# Side-chain changes in a minibinder against a DUF6017 domain

The binder covered a largely helical surface on a DUF6017 domain-containing protein from Bacillota, where exposed aromatic and methionine side chains lay among charged and polar groups. The starting design was an 80-residue minibinder with three helices. All structures and effects on binding were computed, with each outcome reflecting how a structure predictor rated the interface, and none was measured.

Target: MAQESEDDKIRCDEMEQYSILEETVKQNIDYDVLLQSYPNEVQLVQGIYELIVETVAYTGKKLVIASNELPTEFVKNRFMKLNFMHIQYVISSMKKNTTEIKNIKKYLLAALYNAPATMQGYYQAAVNHDMQDW

Starting design: QKKRPFLLIDVEEIIRNFKSGKMSLSQFKKRVEGAEKMYLAAERMMEESKNDPDYKEAKGFFQYAKIRYEMLKKVLEEAQ

Predicted complex (target, then binder):
Amino acid sequence: MAQESEDDKIRCDEMEQYSILEETVKQNIDYDVLLQSYPNEVQLVQGIYELIVETVAYTGKKLVIASNELPTEFVKNRFMKLNFMHIQYVISSMKKNTTEIKNIKKYLLAALYNAPATMQGYYQAAVNHDMQDW
Amino acid sequence: QKKRPFLLIDVEEIIRNFKSGKMSLSQFKKRVEGAEKMYLAAERMMEESKNDPDYKEAKGFFQYAKIRYEMLKKVLEEAQ
Repeated sequence: MAQESEDDKIRCDEMEQYSILEETVKQNIDYDVLLQSYPNEVQLVQGIYELIVETVAYTGKKLVIASNELPTEFVKNRFMKLNFMHIQYVISSMKKNTTEIKNIKKYLLAALYNAPATMQGYYQAAVNHDMQDW
Repeated sequence: QKKRPFLLIDVEEIIRNFKSGKMSLSQFKKRVEGAEKMYLAAERMMEESKNDPDYKEAKGFFQYAKIRYEMLKKVLEEAQ
């Protein structure tokens, strides 16, 4: 008979909301395509995906990115706009980084947060520089 | 700041690993399939963003993904 308390209903709603965020992020970044594109770095791709979900699901007021406290909702909005192109850019940047990375989570958070700005014009310039045939 | 596209450097590494024997033909085929799927996803993203502010970036990414796929596909065809 018993049943669900109001706390149980709230917990169920939060789990459904979390699952919706998981699927939304997966669709936004084309997660399956990323896994296929990086068959030797599956754990990295999975780790990036999980970090994005964790960030967009965070309920505190402030998040720390690159040693700066930022309003959580600002960071969440930015992370919800990440797409396949941004993730590919971050992975490529990390693989070409010759500096030892001491805290991978902090590195990725900063790289993901800044990717839309640091990537601007990057692919267009790469195409103009390297290929002219199409 | 940024001198060269990181993705093209990655493509060269994939090809080098395959030609040196470090990567098997089966593993290389999976990389080509992944590149094809990246190319198709980039095309869809460009088409969906046609009237959006980020269309220019999506178009650049599509052109880049196309080149990447074509480079890997050519190497695969030559190996078969």

Binder helix 2 lay along target D30 to P39 and N83 to M85, and helix 3 ran from M85 across Q120 to W134. The N-terminal loop and helix 1 reached target K95, Y122 and D130. Each trial was compared with the reference, the best design up to that point.

## Trial 1: M38I

M38I was predicted to impair binding. Binder M38, in helix 2, had rested against target F84. The variant could not be placed reliably, but a rigid, β-branched isoleucine may fit that ring less well than flexible methionine.

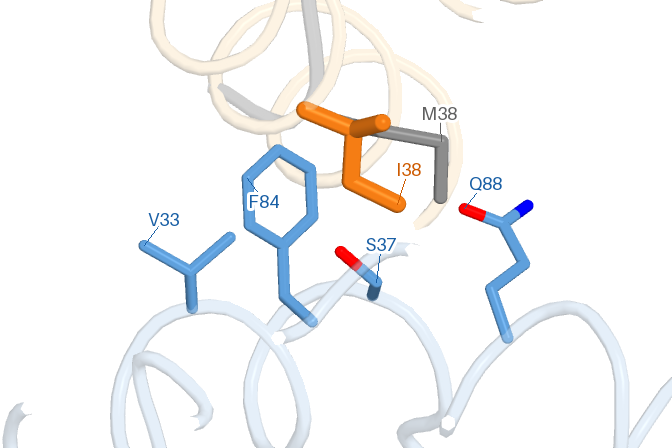
M38I near target V33, S37, F84 and Q88, with the old side chain gray, the new one orange and target residues blue. Each close-up shows one of several predicted models, with close polar atoms joined by dashes; a bond that most other predictions lack is treated as absent in the text.

## Trial 2: A41H+R44H+F61Y+Y64F

A41H+R44H+F61Y+Y64F scored below the reference. In the binder, R44 had formed a salt bridge with target D30, which A41 grazed. F61 had lain against target F84, M85 and Y123, and Y64 against Y123. The new pose was uncertain, though losing the arginine's charge or adding a hydroxyl to a hydrophobic patch could have been costly.

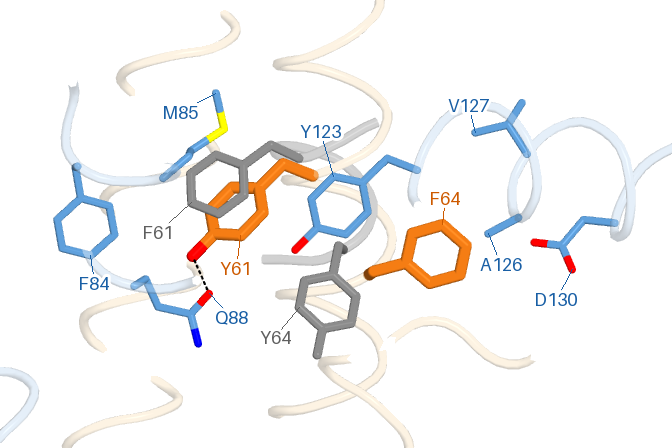
F61Y+Y64F near target F84, M85 and Y123.

## Trial 3: M38F+M45Q+E57T+I67F

M38F+M45Q+E57T+I67F scored level with the reference. Binder M38 had touched target F84, M45 had touched N83 and M85, and I67 had met V127, M131 and W134. Binder E57, in helix 3, had hydrogen-bonded to the target G121 backbone. With no dependable pose, the apparent tolerance went unexplained.

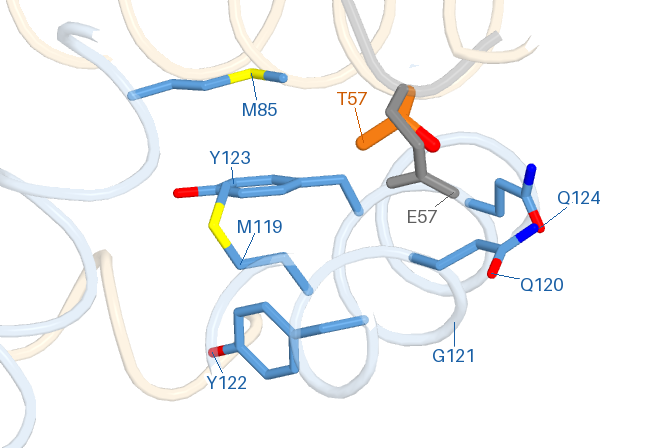
E57T beside target M85, Q120 and G121.

## Trial 4: I9V+R44H+E57N+K66Y

I9V+R44H+E57N+K66Y left predicted binding about the same. Binder I9 and K66 had made no lasting target contact. Asparagine could in principle replace E57's hydrogen bond to target G121, but the placement was too uncertain to tell. R44H recurred without a net penalty, suggesting that its salt bridge with target D30 was dispensable.

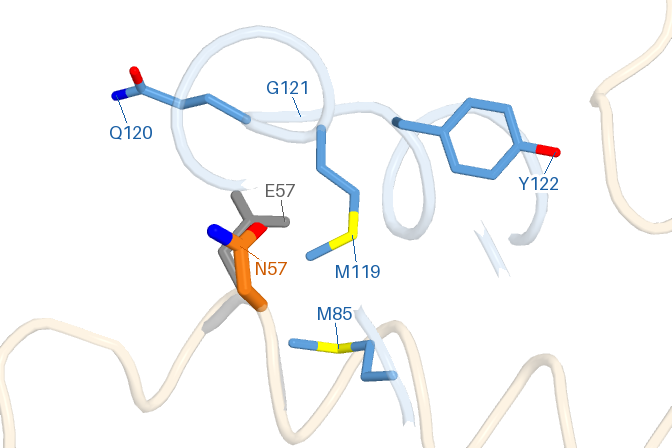
E57N beside target Q120 and G121.

## Trial 5: F6L+I9V

F6L+I9V made little difference to predicted binding. In the binder's N-terminal loop, F6 had leaned on target Y122, whereas L6 met H129 and made a backbone hydrogen bond with D130. Position 9 stayed free of the target. Binder L8 lost target D130 and G34 lost its bond to S37, so gains and losses may have cancelled.

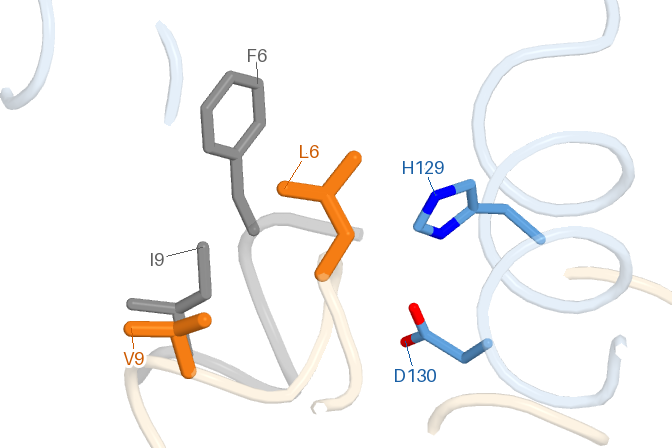
F6L+I9V with target H129 and D130, the old binder laid onto the new pose.

## Trial 6: L7R+E57R+F61L+R68S

L7R+E57R+F61L+R68S was predicted to bind more weakly. Binder L7 and R68 had only brushed target Y122 and S37, respectively. The pose was unresolved, but arginine at 57 could not accept a backbone hydrogen bond as glutamate can, a possible cost beside target G121. Leucine also replaced the ring facing target F84, M85 and Y123.

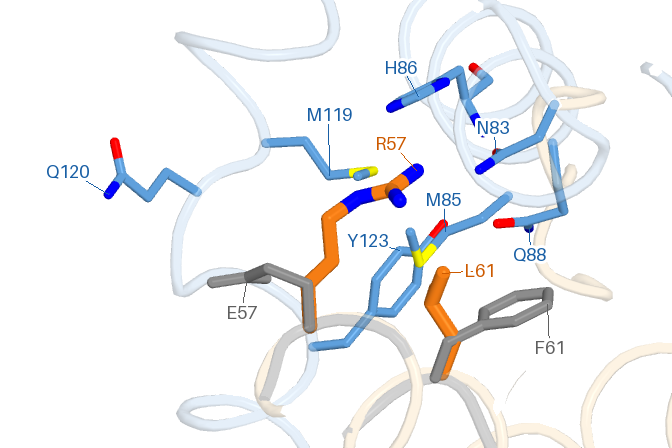
E57R+F61L near target M85, Q120 and Y123, the variant laid onto the earlier design's pose.

## Trial 7: A41K+F61V

A41K+F61V scored below the reference. Lysine added a positive charge where binder A41 had skimmed target D30, while valine shrank the side chain facing target F84, M85 and Y123. Neither effect could be traced, because the complex was not modelled with confidence.

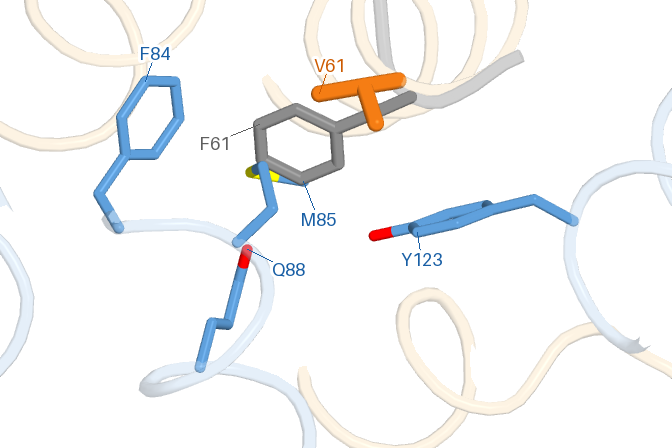
F61V facing target F84, M85, Q88 and Y123.

## Trial 8: L8F+M45E

With L8F+M45E, predicted binding was essentially unchanged. Binder F8 gave up the contact L8 had made with target D130, and E45 touched F84 where M45 had touched N83 and M85. Binder A41 and A42 also came against target F84, perhaps offsetting these losses and that of E57's contact with target M85.

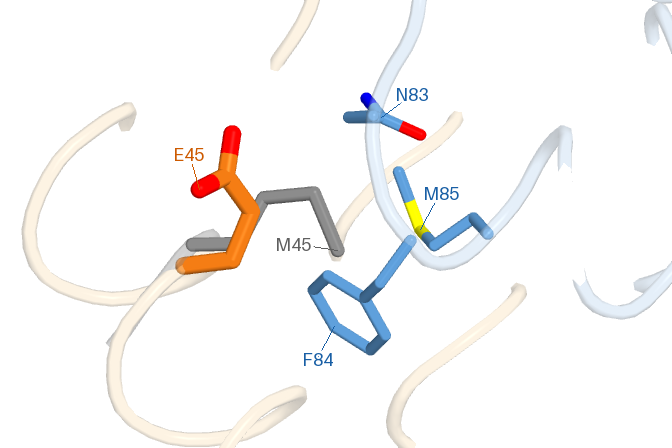
M45E beside target N83, F84 and M85.

## Trial 9: K30M+Q63T

K30M+Q63T scored on a par with the reference. Binder K30 had just reached target Q36, whereas M30 settled on P39, a suitably nonpolar partner. T63 kept glutamine's contacts with target V127 and W134. Binder G34 lost its bond to target S37 and E57 left M85, possibly balancing the gain.

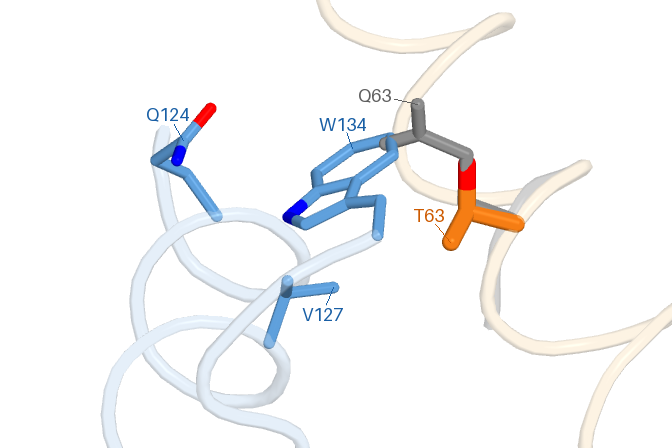
Q63T near target V127 and W134.

## Trial 10: K37T+G60L+Y64W+R68T

K37T+G60L+Y64W+R68T was predicted to impair binding. Binder K37 had lain against target V33 and hydrogen-bonded to Q36, and R68 had grazed S37. Threonine may have been too short to reach. Binder G60 and Y64 had both faced target Y123, where larger side chains may have crowded the interface. No reliable pose distinguished these possibilities.

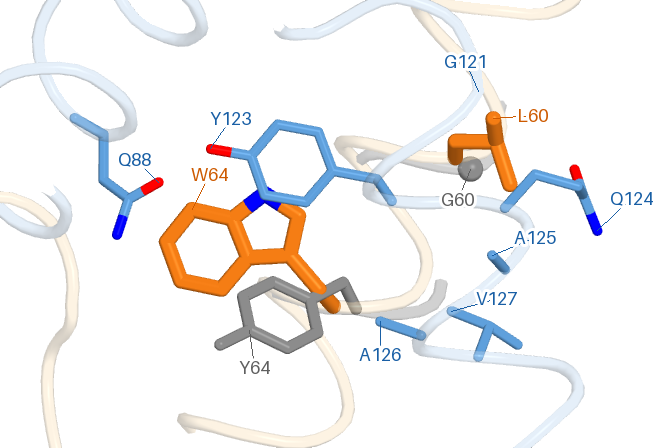
Y64W+G60L near target Y123, Q124 and V127, the variant laid onto the earlier design's pose.

## Trial 11: K2R+E57D

K2R+E57D was predicted to improve binding and became the reference. Binder position 2 made no persistent contact as either residue. D57 kept glutamate's contacts with target M85 and Q120 and its hydrogen bond to the G121 backbone. A shorter side chain may make that bond with less loss of freedom, but the unchanged contacts did not account for the gain.

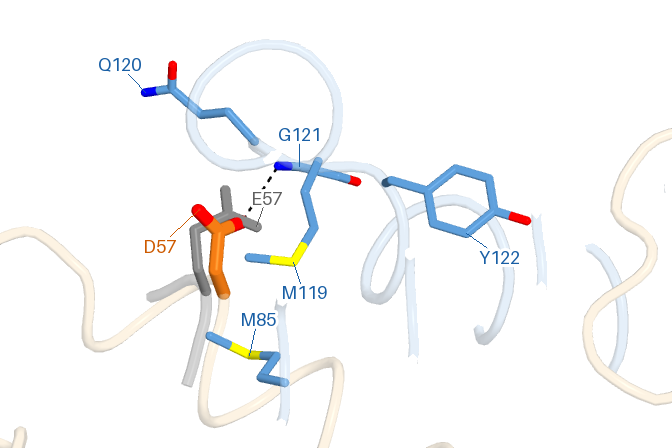
E57D beside target M85, Q120 and G121.

## Trial 12: L7K+E12Q+M38S+D57F

L7K+E12Q+M38S+D57F scored far below the reference. Binder L7 had nestled against target Y122, Y123 and A126, and M38 against S37 and Q88, while E12 was uninvolved. The changes made positions 7 and 38 polar and removed the carboxylate bonded to target G121. Any of these might have contributed, as the variant had no trustworthy placement.

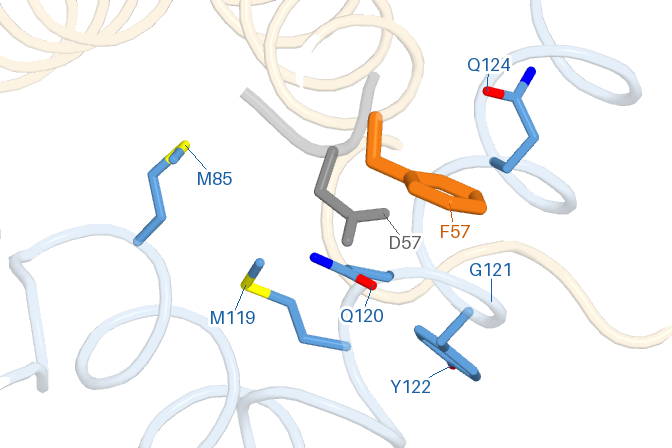
D57F near target M85, Q120 and G121.

## Trial 13: A41K

A41K alone was predicted to bind far more tightly and was carried forward. Binder A41, in helix 2, had touched only target F84. K41 kept that contact, extended over V33 and formed a salt bridge with D30. Lysine probably suited the site because its hydrocarbon stem could cover nonpolar surface while its amine reached the acid. Binder F6 also gained contact with target Y122, and M38 a backbone hydrogen bond with S37. The same change had scored poorly in trial 7, alongside F61V and without K2R+E57D.

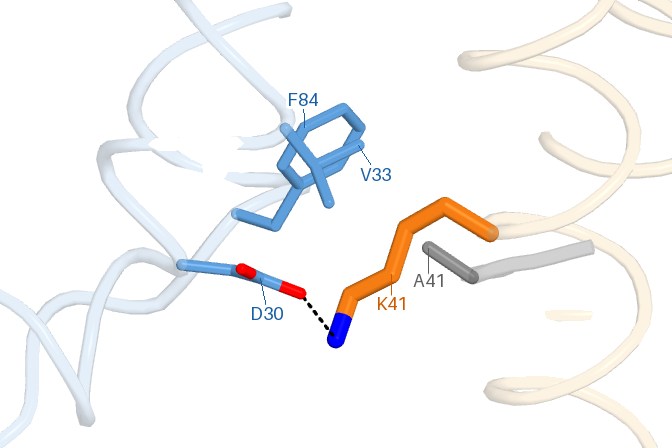
A41K with target D30, V33 and F84.

## Trial 14: D10F+R31P+E43K+F61V

D10F+R31P+E43K+F61V scored far above the reference and replaced it. Binder D10, in helix 1, had lacked a stable partner in the reference, whereas F10 lay among target Y38, E41, I91, S92 and K95. Burying this ring was a plausible source of the gain, although no change was isolated. Binder P31 met target P39 where R31 had met N40, and position 43 stayed out of contact. V61 retained target F84, M85 and Y123 but lost Q88.

The pose also shifted. Binder R4 hydrogen-bonded to the target K95 backbone, and F6 left Y122 for H129 and a backbone bond with S92. Binder K37 no longer lay against target Q36, and M38 lost its bond to S37. A41K and F61V, unfavorable together in trial 7, thus coexisted well in this new setting.

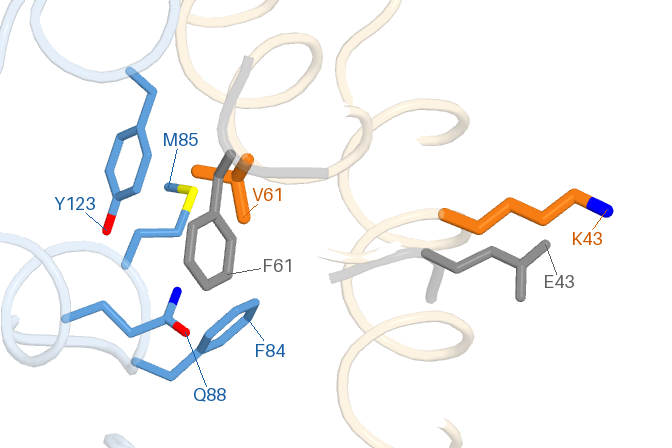
F61V+E43K, shown with target F84, M85, Q88 and Y123.

## Trial 15: N17D+Q63E

N17D+Q63E had no appreciable effect on predicted binding. Binder D17 preserved asparagine's hydrogen bond to target N40, while E63 drew back from V127, a nonpolar residue with little to offer a carboxylate. Binder R4 lost its bond to target K95 and M38 its contact with F84, without evident cost.

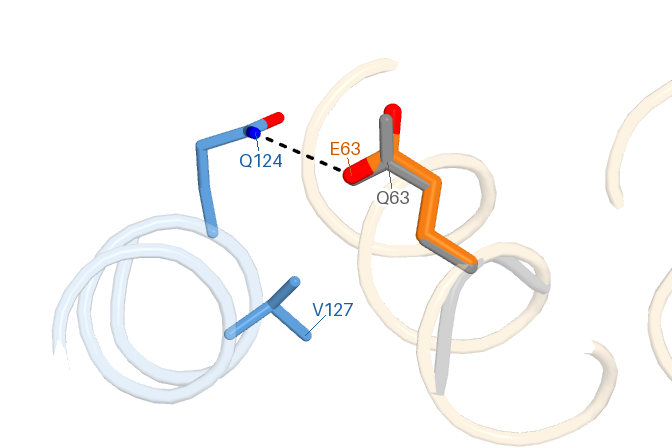
Q63E near target Q124 and V127.

## Trial 16: F6Y+E33H+K56P+D57Y

F6Y+E33H+K56P+D57Y was predicted to bind far more weakly. Binder F6 had sat against target K96, A126 and H129, E33 had hydrogen-bonded to Q36, and K56 had touched Q124. The new pose was indeterminate. Proline may have distorted helix 3, and tyrosine may have been too bulky to replace D57 beside the target G121 backbone.

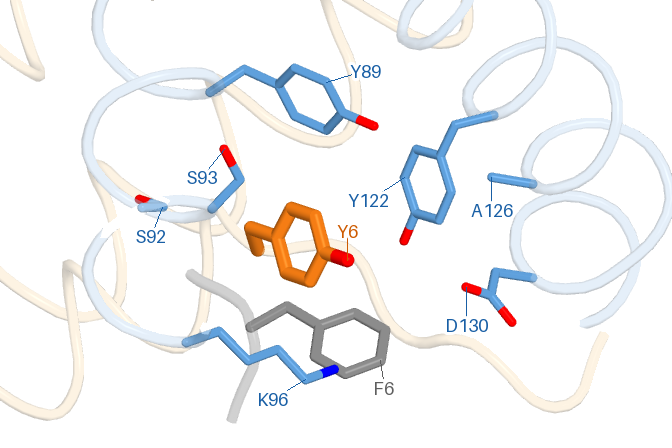
F6Y near target S92, K96, A126 and D130.

## The best design and what the target wants

The best design came from trial 14 and carried K2R+D10F+R31P+A41K+E43K+E57D+F61V. It scored far above the starting design, with a confidently modelled interface.

Final design: QRKRPFLLIFVEEIIRNFKSGKMSLSQFKKPVEGAEKMYLKAKRMMEESKNDPDYKDAKGVFQYAKIRYEMLKKVLEEAQ

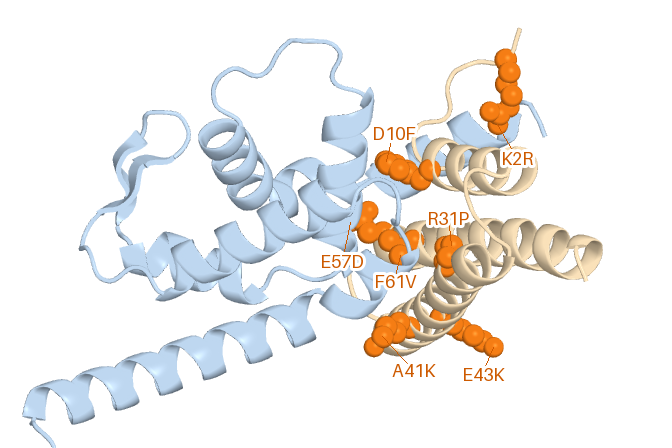
The whole final complex, with the target pale blue, the binder pale orange and side chains that differ from the start as orange spheres.

The predictions most clearly favored lysine at binder position 41, spanning target V33 and F84 to pair with D30. With less certain attribution, they favored phenylalanine at 10, against target Y38, I91 and K95, and a short hydrogen-bond acceptor such as aspartate at 57, beside G121. Nonpolar residues at binder 38, 45 and 61 covered target F84 and M85, with the acceptable size at 61 apparently depending on context. Binder residues 6 to 8 offered hydrophobic side chains to the target helix from Y123 to M131 and backbone hydrogen bonds to D130.

The predictions argued against isoleucine at binder position 38. They also cautioned against arginine or aromatic residues at 57, positive charge at 7 and added bulk at 60 and 64, although these were tried only alongside other changes.